# Fitting a minibinder to peptidoglycan-associated lipoprotein

A proline at the start of a helix is the landmark of this site on the target, peptidoglycan-associated lipoprotein from Pasteurella multocida. Acidic loops and a strand lie nearby.

Target sequence: CGSSKKDESAGQMFGGYSVQDLQQRYNTVYFGFDKYNIEGEYVQILDAHAAFLNATPATKVVVEGNTDERGTPEYNIALGQRRADAVKHYLSAKGVQAGQVSTVSYGEEKPAVLGHDEAAYSKNRRAVLAY

Starting 94-residue binder: QDAASRRGVWAYRLRRPGQELVGRVPARSLESARRLIRAIFADVGFPLEPGDEIVLELEDPARARRTARRYLERQTDKSPFSPEVVAELEEIVR

A model of the two together, with the target as the first chain:
């Protein structure tokens, strides 16, 4: 089937995800306590984001690194940056150009969930791909 | 402290090409905030580089008190903050 049809490019899927889903729903990587390695369950969504970014060279993404509140605020800024870098490096390994990906570390300052228990902490240990 | 001293919580953004670090530091003045940011980032392995831009903004007093209370509430047997920072946090919540 010829891909000259504009409907296919407008509704294009990447790794089985629509662009809207990647940008609004499947945009978060979670981490273990004090870790910044990417777990295998996030490989599919990151591959999809990489495919999308490679197909749209003008598109930019910001990878926002976050932590829970344990540790010093400054240690957490560094950890948030390492989490954002892990995602950026994964995207780069998939061919995404460096100019398409920026990082921000918020450390502990922008929690998704307020609280002082593991239920809150697990939701704050994250990197978010923000378009 | 001088009359231009702006004790409070200084929200900051450290900017480099393609990278941004966002945080807060309690300090008695803008100059103290800059000194603390430089020392802290050297300590955690992200020393300031030539060309780094640091944008600082003083939080309004009500927000600063909320931030300072939050930081003080997580003090444990081991304080995560220096004595200077703890003193500023305590002044801010007063």
């Amino acid at each position: 089937c010829g891909s000259s049809k504009k409907d296919e490019s407008a509704g294009q899927m990447f790794g089985g995800y629509s662009v809207q889903d990647l940008q609004q729903r499947y945009n978060t990587v979670y981490f273990g306590f004090d870790k910044y390695n990417i777990e295998g369950e996030y490989v599919q969504i990151l591959d999809a984001h990489a495919a999308f970014l490679n197909a749209t060279p003008a598109t930019k993404v910001v990878v926002e690194g976050n932590t829970d509140e344990r540790g010093t605020p400054e240690y957490n800024i560094a950890l948030g940056q390492r989490r954002a870098d892990a995602v950026k490096h994964y995207l780069s390994a998939k061919g995404v150009q460096a100019g398409q990906v920026s990082t921000v570390s918020y450390g502990e300052e922008k929690p998704a969930v307020l609280g002082h228990d593991e239920a809150a902490y697990s939701k704050n240990r994250r990197a978010v791909l923000a378009y | 402290q001088d009359a231009a001293s702006r004790r409070g919580v200084w929200a900051y953004r450290l900017r480099r090409p393609g990278q941004e670090l966002v945080g807060r530091v309690p300090a008695r003045s803008l100059e103290s905030a800059r000194r603390l940011i430089r020392a802290i980032f050297a300590d955690v392995g992200f020393p300031l580089e030539p060309g780094d831009e640091i944008v600082l903004e003083l939080e309004d007093p009500a927000r600063a008190r909320r931030t300072a209370r939050r930081y003080l509430e997580r003090q444990t047997d081991k304080s995560p903050f220096s004595p200077e920072v703890v003193a500023e946090l305590e002044e801010i919540v007063r």

The binder's second strand pairs with the backbone of target T103 and S105, while its first two helices meet the target helix beginning at P73. All structures and outcomes here come from computation, and none from experiment. Each trial mutates the baseline, the best design so far.

## Trial 1

Binder loop residue F46 rests on target A78 and Q81, while Y71, in the second helix, touches target P73 and hydrogen-bonds to E109. What does F46L/Y71F do?

Result: Predicted affinity decreases, and no reliable complex emerges. Losing either the ring at 46 or the hydroxyl at 71 could be responsible.

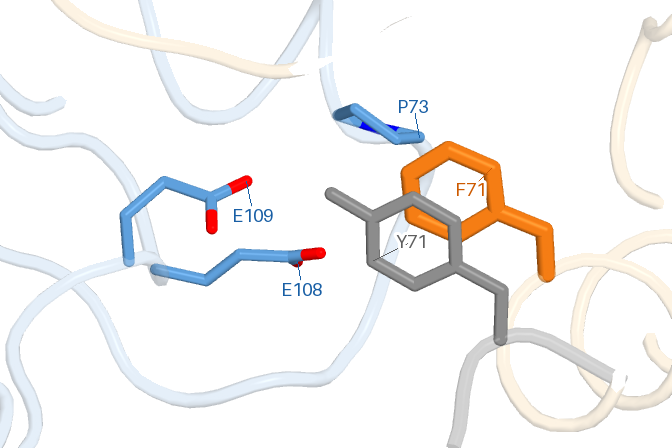
Y71F beside target P73, E108 and E109, with the old side chain gray, the new one orange and target residues blue. Dashes in these pictures mark polar contacts in a single prediction; the text goes by what most predictions agree on, which may be fewer bonds.

## Trial 2

E31, in the binder's first helix, has no lasting contact with the target. Does E31A matter?

Result: Predicted affinity is essentially unchanged, and the baseline stays. Alanine also makes no lasting contact, which probably explains the tie despite some shifts elsewhere.

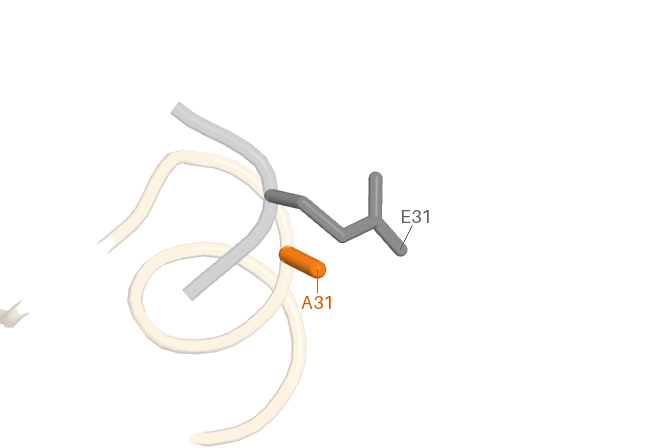
E31A, with no target residue near enough to draw.

## Trial 3

Binder strand residue V22 pairs with the backbone of target S105 and lies against Y106, while F46 covers target A78 and Q81. How does V22K/F46Y fare?

Result: It comes out far behind in the prediction, without a dependable binding arrangement. Both mutations bring polar groups to packing positions, where burying either may be costly.

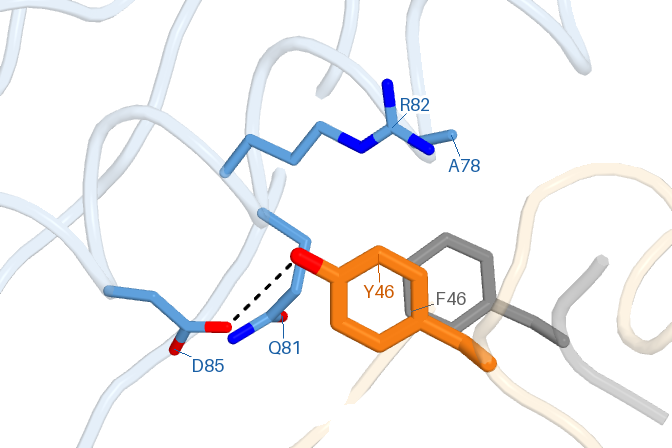
F46Y near target A78, Q81, R82 and D85.

## Trial 4

I40, in the binder's first helix, leans on target E74. What follows from I40L, which moves the side chain's branch point?

Result: Predicted affinity increases greatly, and I40L enters the baseline. Leucine still touches target E74, while binder Q19 loses its hydrogen bond to target Q81 and binder R24 stops packing against target E109. These contacts do not explain the gain, though leucine's greater preference for helices may contribute.

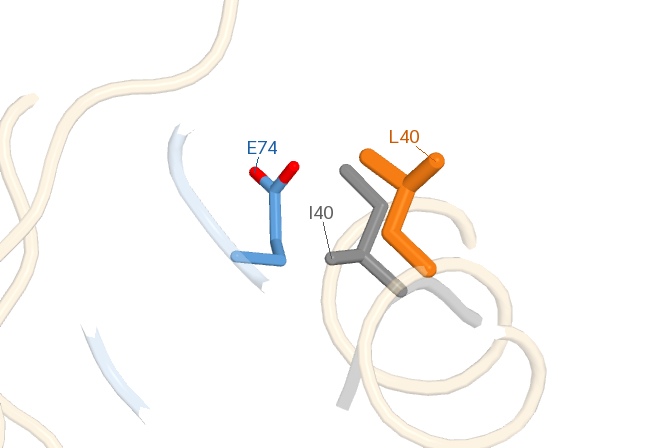
I40L beside target E74.

## Trial 5

V44, in the binder's first helix, touches target E74 and Y75, and nearby F46 meets target A78 and Q81. What happens with V44F/F46A?

Result: Predicted affinity decreases sharply. F44 takes over target A78 and Q81 and hydrogen-bonds through its backbone to target R82, but A46 loses touch and binder F41 leaves target E74 and I77. Relocating the ring seems to disturb the surrounding packing.

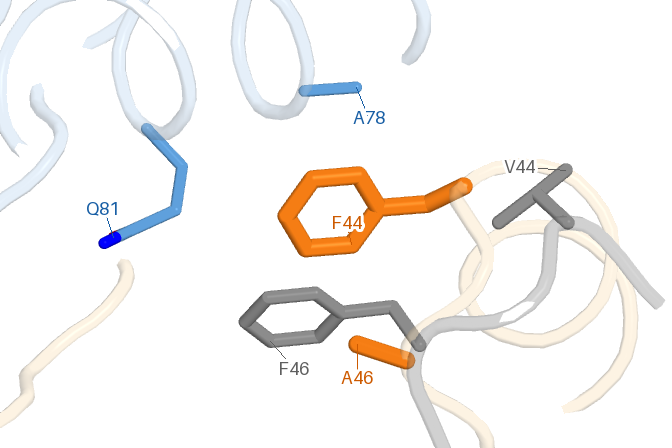
V44F/F46A near target A78 and Q81, with the old binder overlaid on the new pose.

## Trial 6

Neither binder S5, in a loop, nor E59, in the third strand, holds a steady target contact. What is the effect of S5G/E59D?

Result: The pair comes out ahead in the prediction and is carried forward. Neither new residue engages the target, but binder Y12 and Y71 now hydrogen-bond to target E74, while binder R70 and Y71 release target E109. The benefit is presumably indirect and cannot be assigned to either mutation.

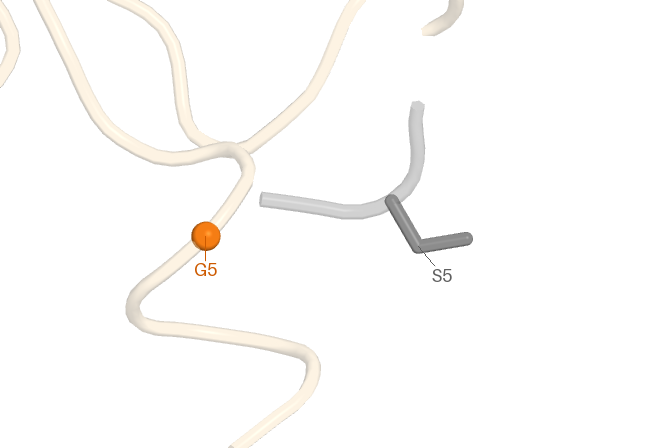
S5G, with the old binder overlaid on the new pose and no target residue in range.

## Trial 7

Binder strand residue R24 now only grazes target E74 and E109. How does R24H compare?

Result: Predicted affinity decreases greatly, even though histidine hydrogen-bonds to target E109. Binder Y12 and F41 lose contacts with target E74. Arginine's positive charge may suit this acidic region even without close contact, whereas histidine is mostly neutral.

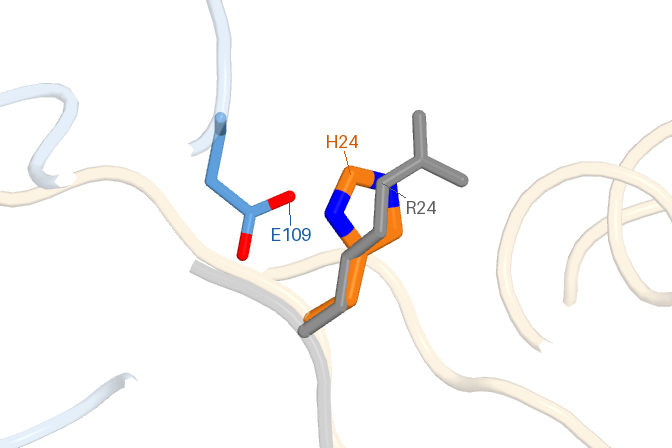
R24H beside target E109.

## Trial 8

Binder strand residue L21 sits against target I77 and Q81. Binder R74, in the second helix, touches target P73, hydrogen-bonds to the E69 and G71 backbones, and forms a salt bridge with E108. What does L21A/R74N do?

Result: The design falls far behind in the prediction, with no convincing complex. Shortening these side chains probably sacrifices hydrophobic packing and charge pairing, in unknown shares.

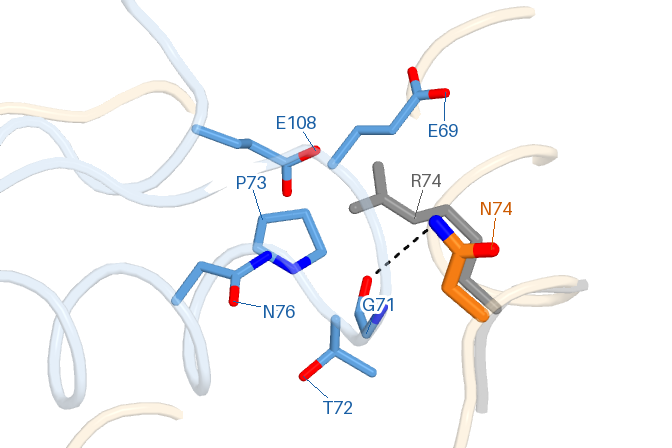
R74N among target E69, G71, P73 and E108.

## Trial 9

On the binder's pairing strand, V22 meets target S105 and Y106, and G23 brushes target I77. What comes of V22L/G23K?

Result: Predicted affinity decreases steeply, and the binder cannot be placed with confidence. Added bulk may obstruct strand pairing, although neither mutation is tested alone.

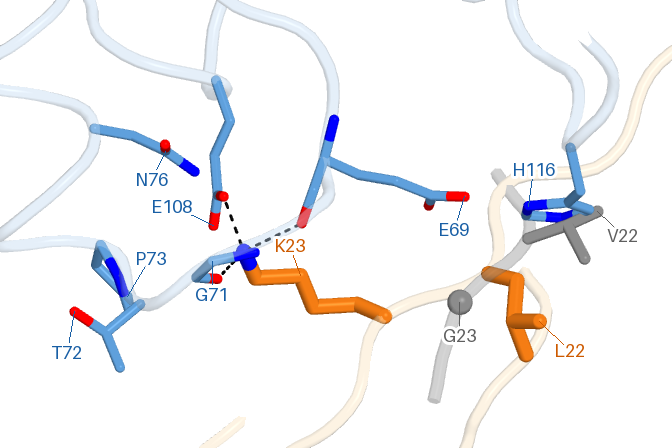
V22L/G23K with target E69, P73, N76 and E108, the old binder overlaid on the new pose.

## Trial 10

Binder R24 lightly touches target E74 and E109, and binder loop residue K78 forms a salt bridge with target D34. Where does R24S/K78N land?

Result: It lands far behind in the prediction. S24 only skims target E74, N78 loses the bridge, and new salt bridges from binder R63 and R70 do not compensate. As with R24H, binder Y12 loses its bond to target E74, suggesting that R24 helps maintain this arrangement.

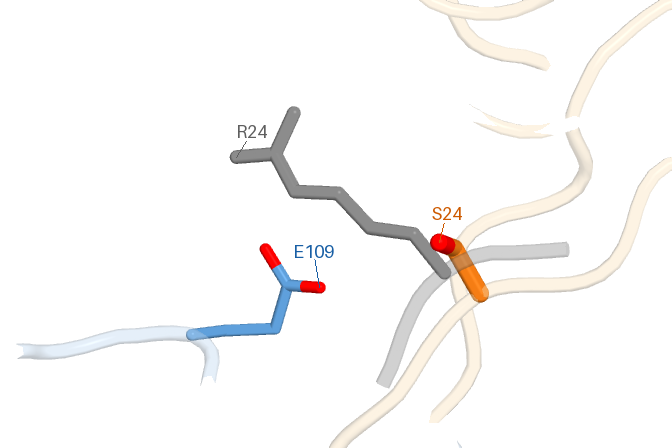
R24S near target E109.

## Trial 11

Binder loop residue G18 pairs with the backbone of target T103, while binder R74 engages target E69, G71, P73 and E108. What does G18H/R74Q change?

Result: Predicted affinity probably decreases, so the baseline stands. H18 keeps the pairing, touches target G99 and hydrogen-bonds to S102, but Q74 merely brushes target G71, T72 and P73. Histidine's new contacts may partly offset the loss of arginine.

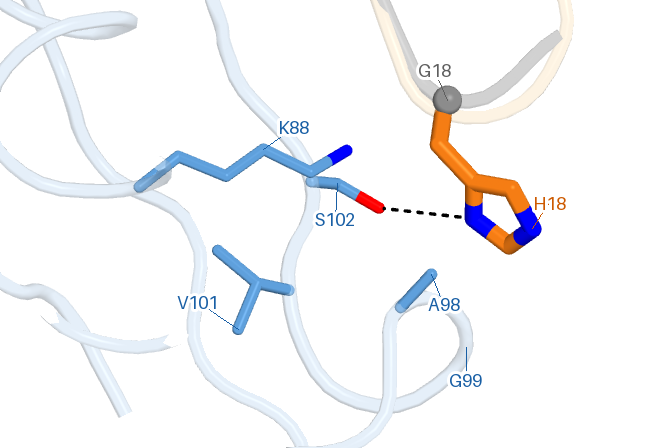
G18H near target K88, G99 and S102.

## Trial 12

Binder R74 reaches the backbone of target E69 and G71, the ring of P73 and the charge of E108. How does R74H fare alone?

Result: Predicted affinity decreases. Histidine keeps the bond to target G71 and rests against G71 and T72, but gives up E69, P73 and E108. Arginine's length and charge appear to matter, consistent with the asparagine and glutamine variants.

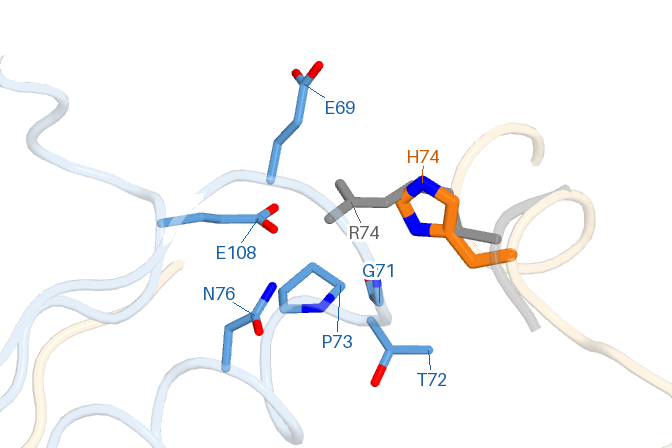
R74H with target E69, G71, T72, P73 and E108.

## Trial 13

Binder strand residue E20 pairs with target T103 and S105 and lies on V104, while L21 contacts target I77 and Q81. What is the outcome of E20W/L21Y?

Result: It comes out far behind in the prediction, and no trustworthy pose is found. One or both aromatic rings may crowd the paired strands.

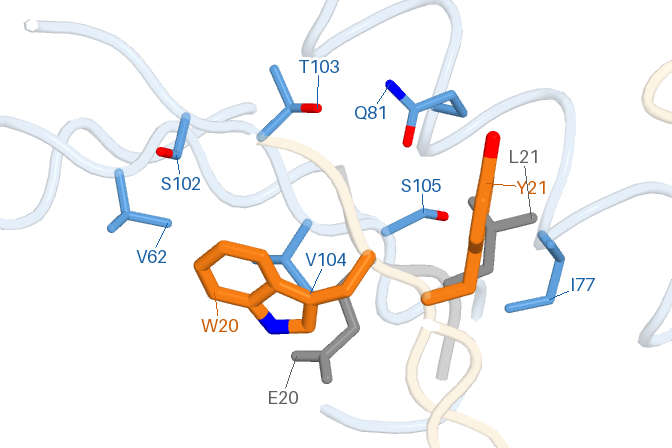
E20W/L21Y near target I77, Q81, T103, V104 and S105.

## Trial 14

Binder V44 touches target E74 and Y75, while Y71 lies against target P73 and E74 and hydrogen-bonds to the latter. What does V44F/Y71L do at these helical positions?

Result: Predicted affinity decreases greatly, leaving no reliable complex. Phenylalanine may be too large at 44, and leucine cannot supply tyrosine's hydrogen bond. Earlier trials at both positions agree, but also involve paired mutations.

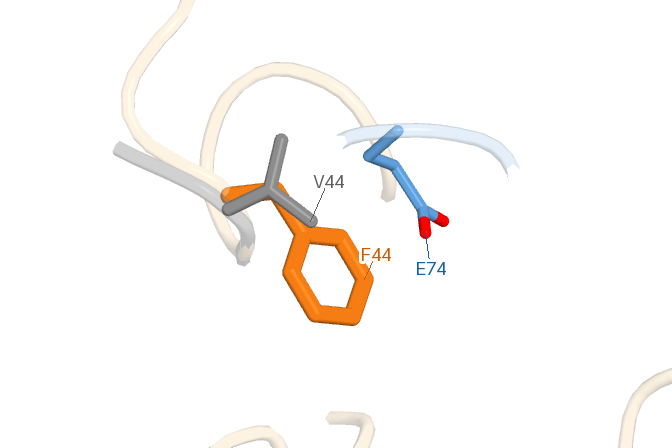
V44F beside target E74, with the old binder overlaid on the new pose.

## Trial 15

Binder A62, in a loop, and V93, in the third helix, make no sustained target contact. How does A62R/V93A compare?

Result: Predicted affinity increases slightly, and both mutations are kept. Neither new residue settles against the target, so the contacts offer no explanation.

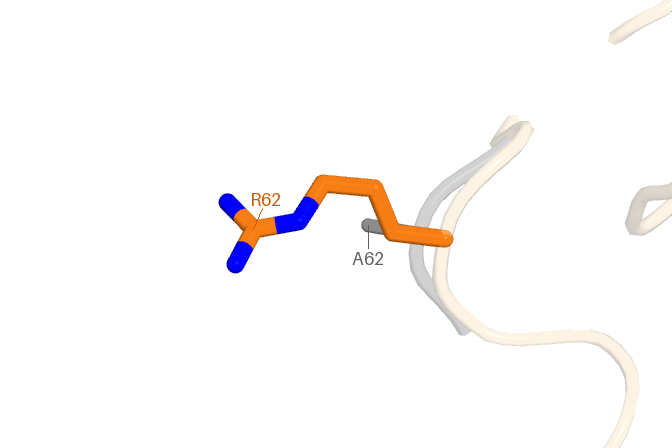
A62R, with no target residue close enough to show.

## What the target wants

The best design carries S5G/I40L/E59D/A62R/V93A and comes out far ahead of the start in the prediction.

Final sequence: QDAAGRRGVWAYRLRRPGQELVGRVPARSLESARRLIRALFADVGFPLEPGDEIVLELDDPRRARRTARRYLERQTDKSPFSPEVVAELEEIAR

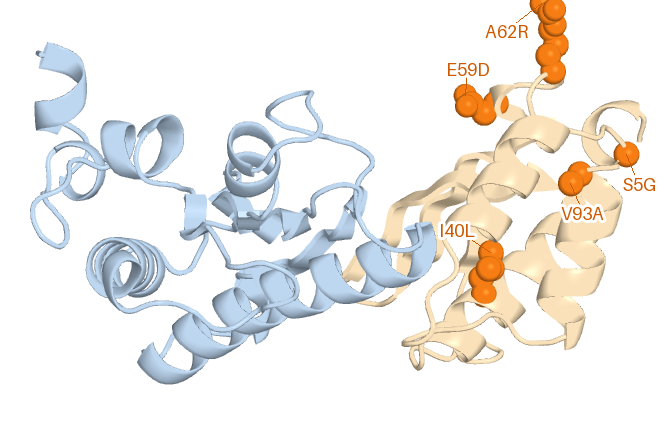
The final complex, with the target pale blue, the binder pale orange and side chains that differ from the start as orange spheres.

The predictions favor a binder whose backbone at G18, E20 and V22 pairs with target T103 and S105. Beside it, hydrophobic binder residues L21, L40, F41, V44 and F46 cover the target helix from E74 to Q81. Leucine in place of isoleucine at 40 is the clearest single gain.

Around the target's acidic residues, they favor long, positive side chains: binder R74 for target E108 and the nearby loop backbone, R24 near target E109 and, less certainly, K78 for target D34. Binder Y12 and Y71 offer hydrogen bonds to target E74.

The predictions argue most directly against replacing R24 or R74. On the evidence of paired mutations, they also disfavor adding bulk or positive charge at binder positions 20 to 23, shrinking L21, enlarging V44, and replacing F46 or Y71.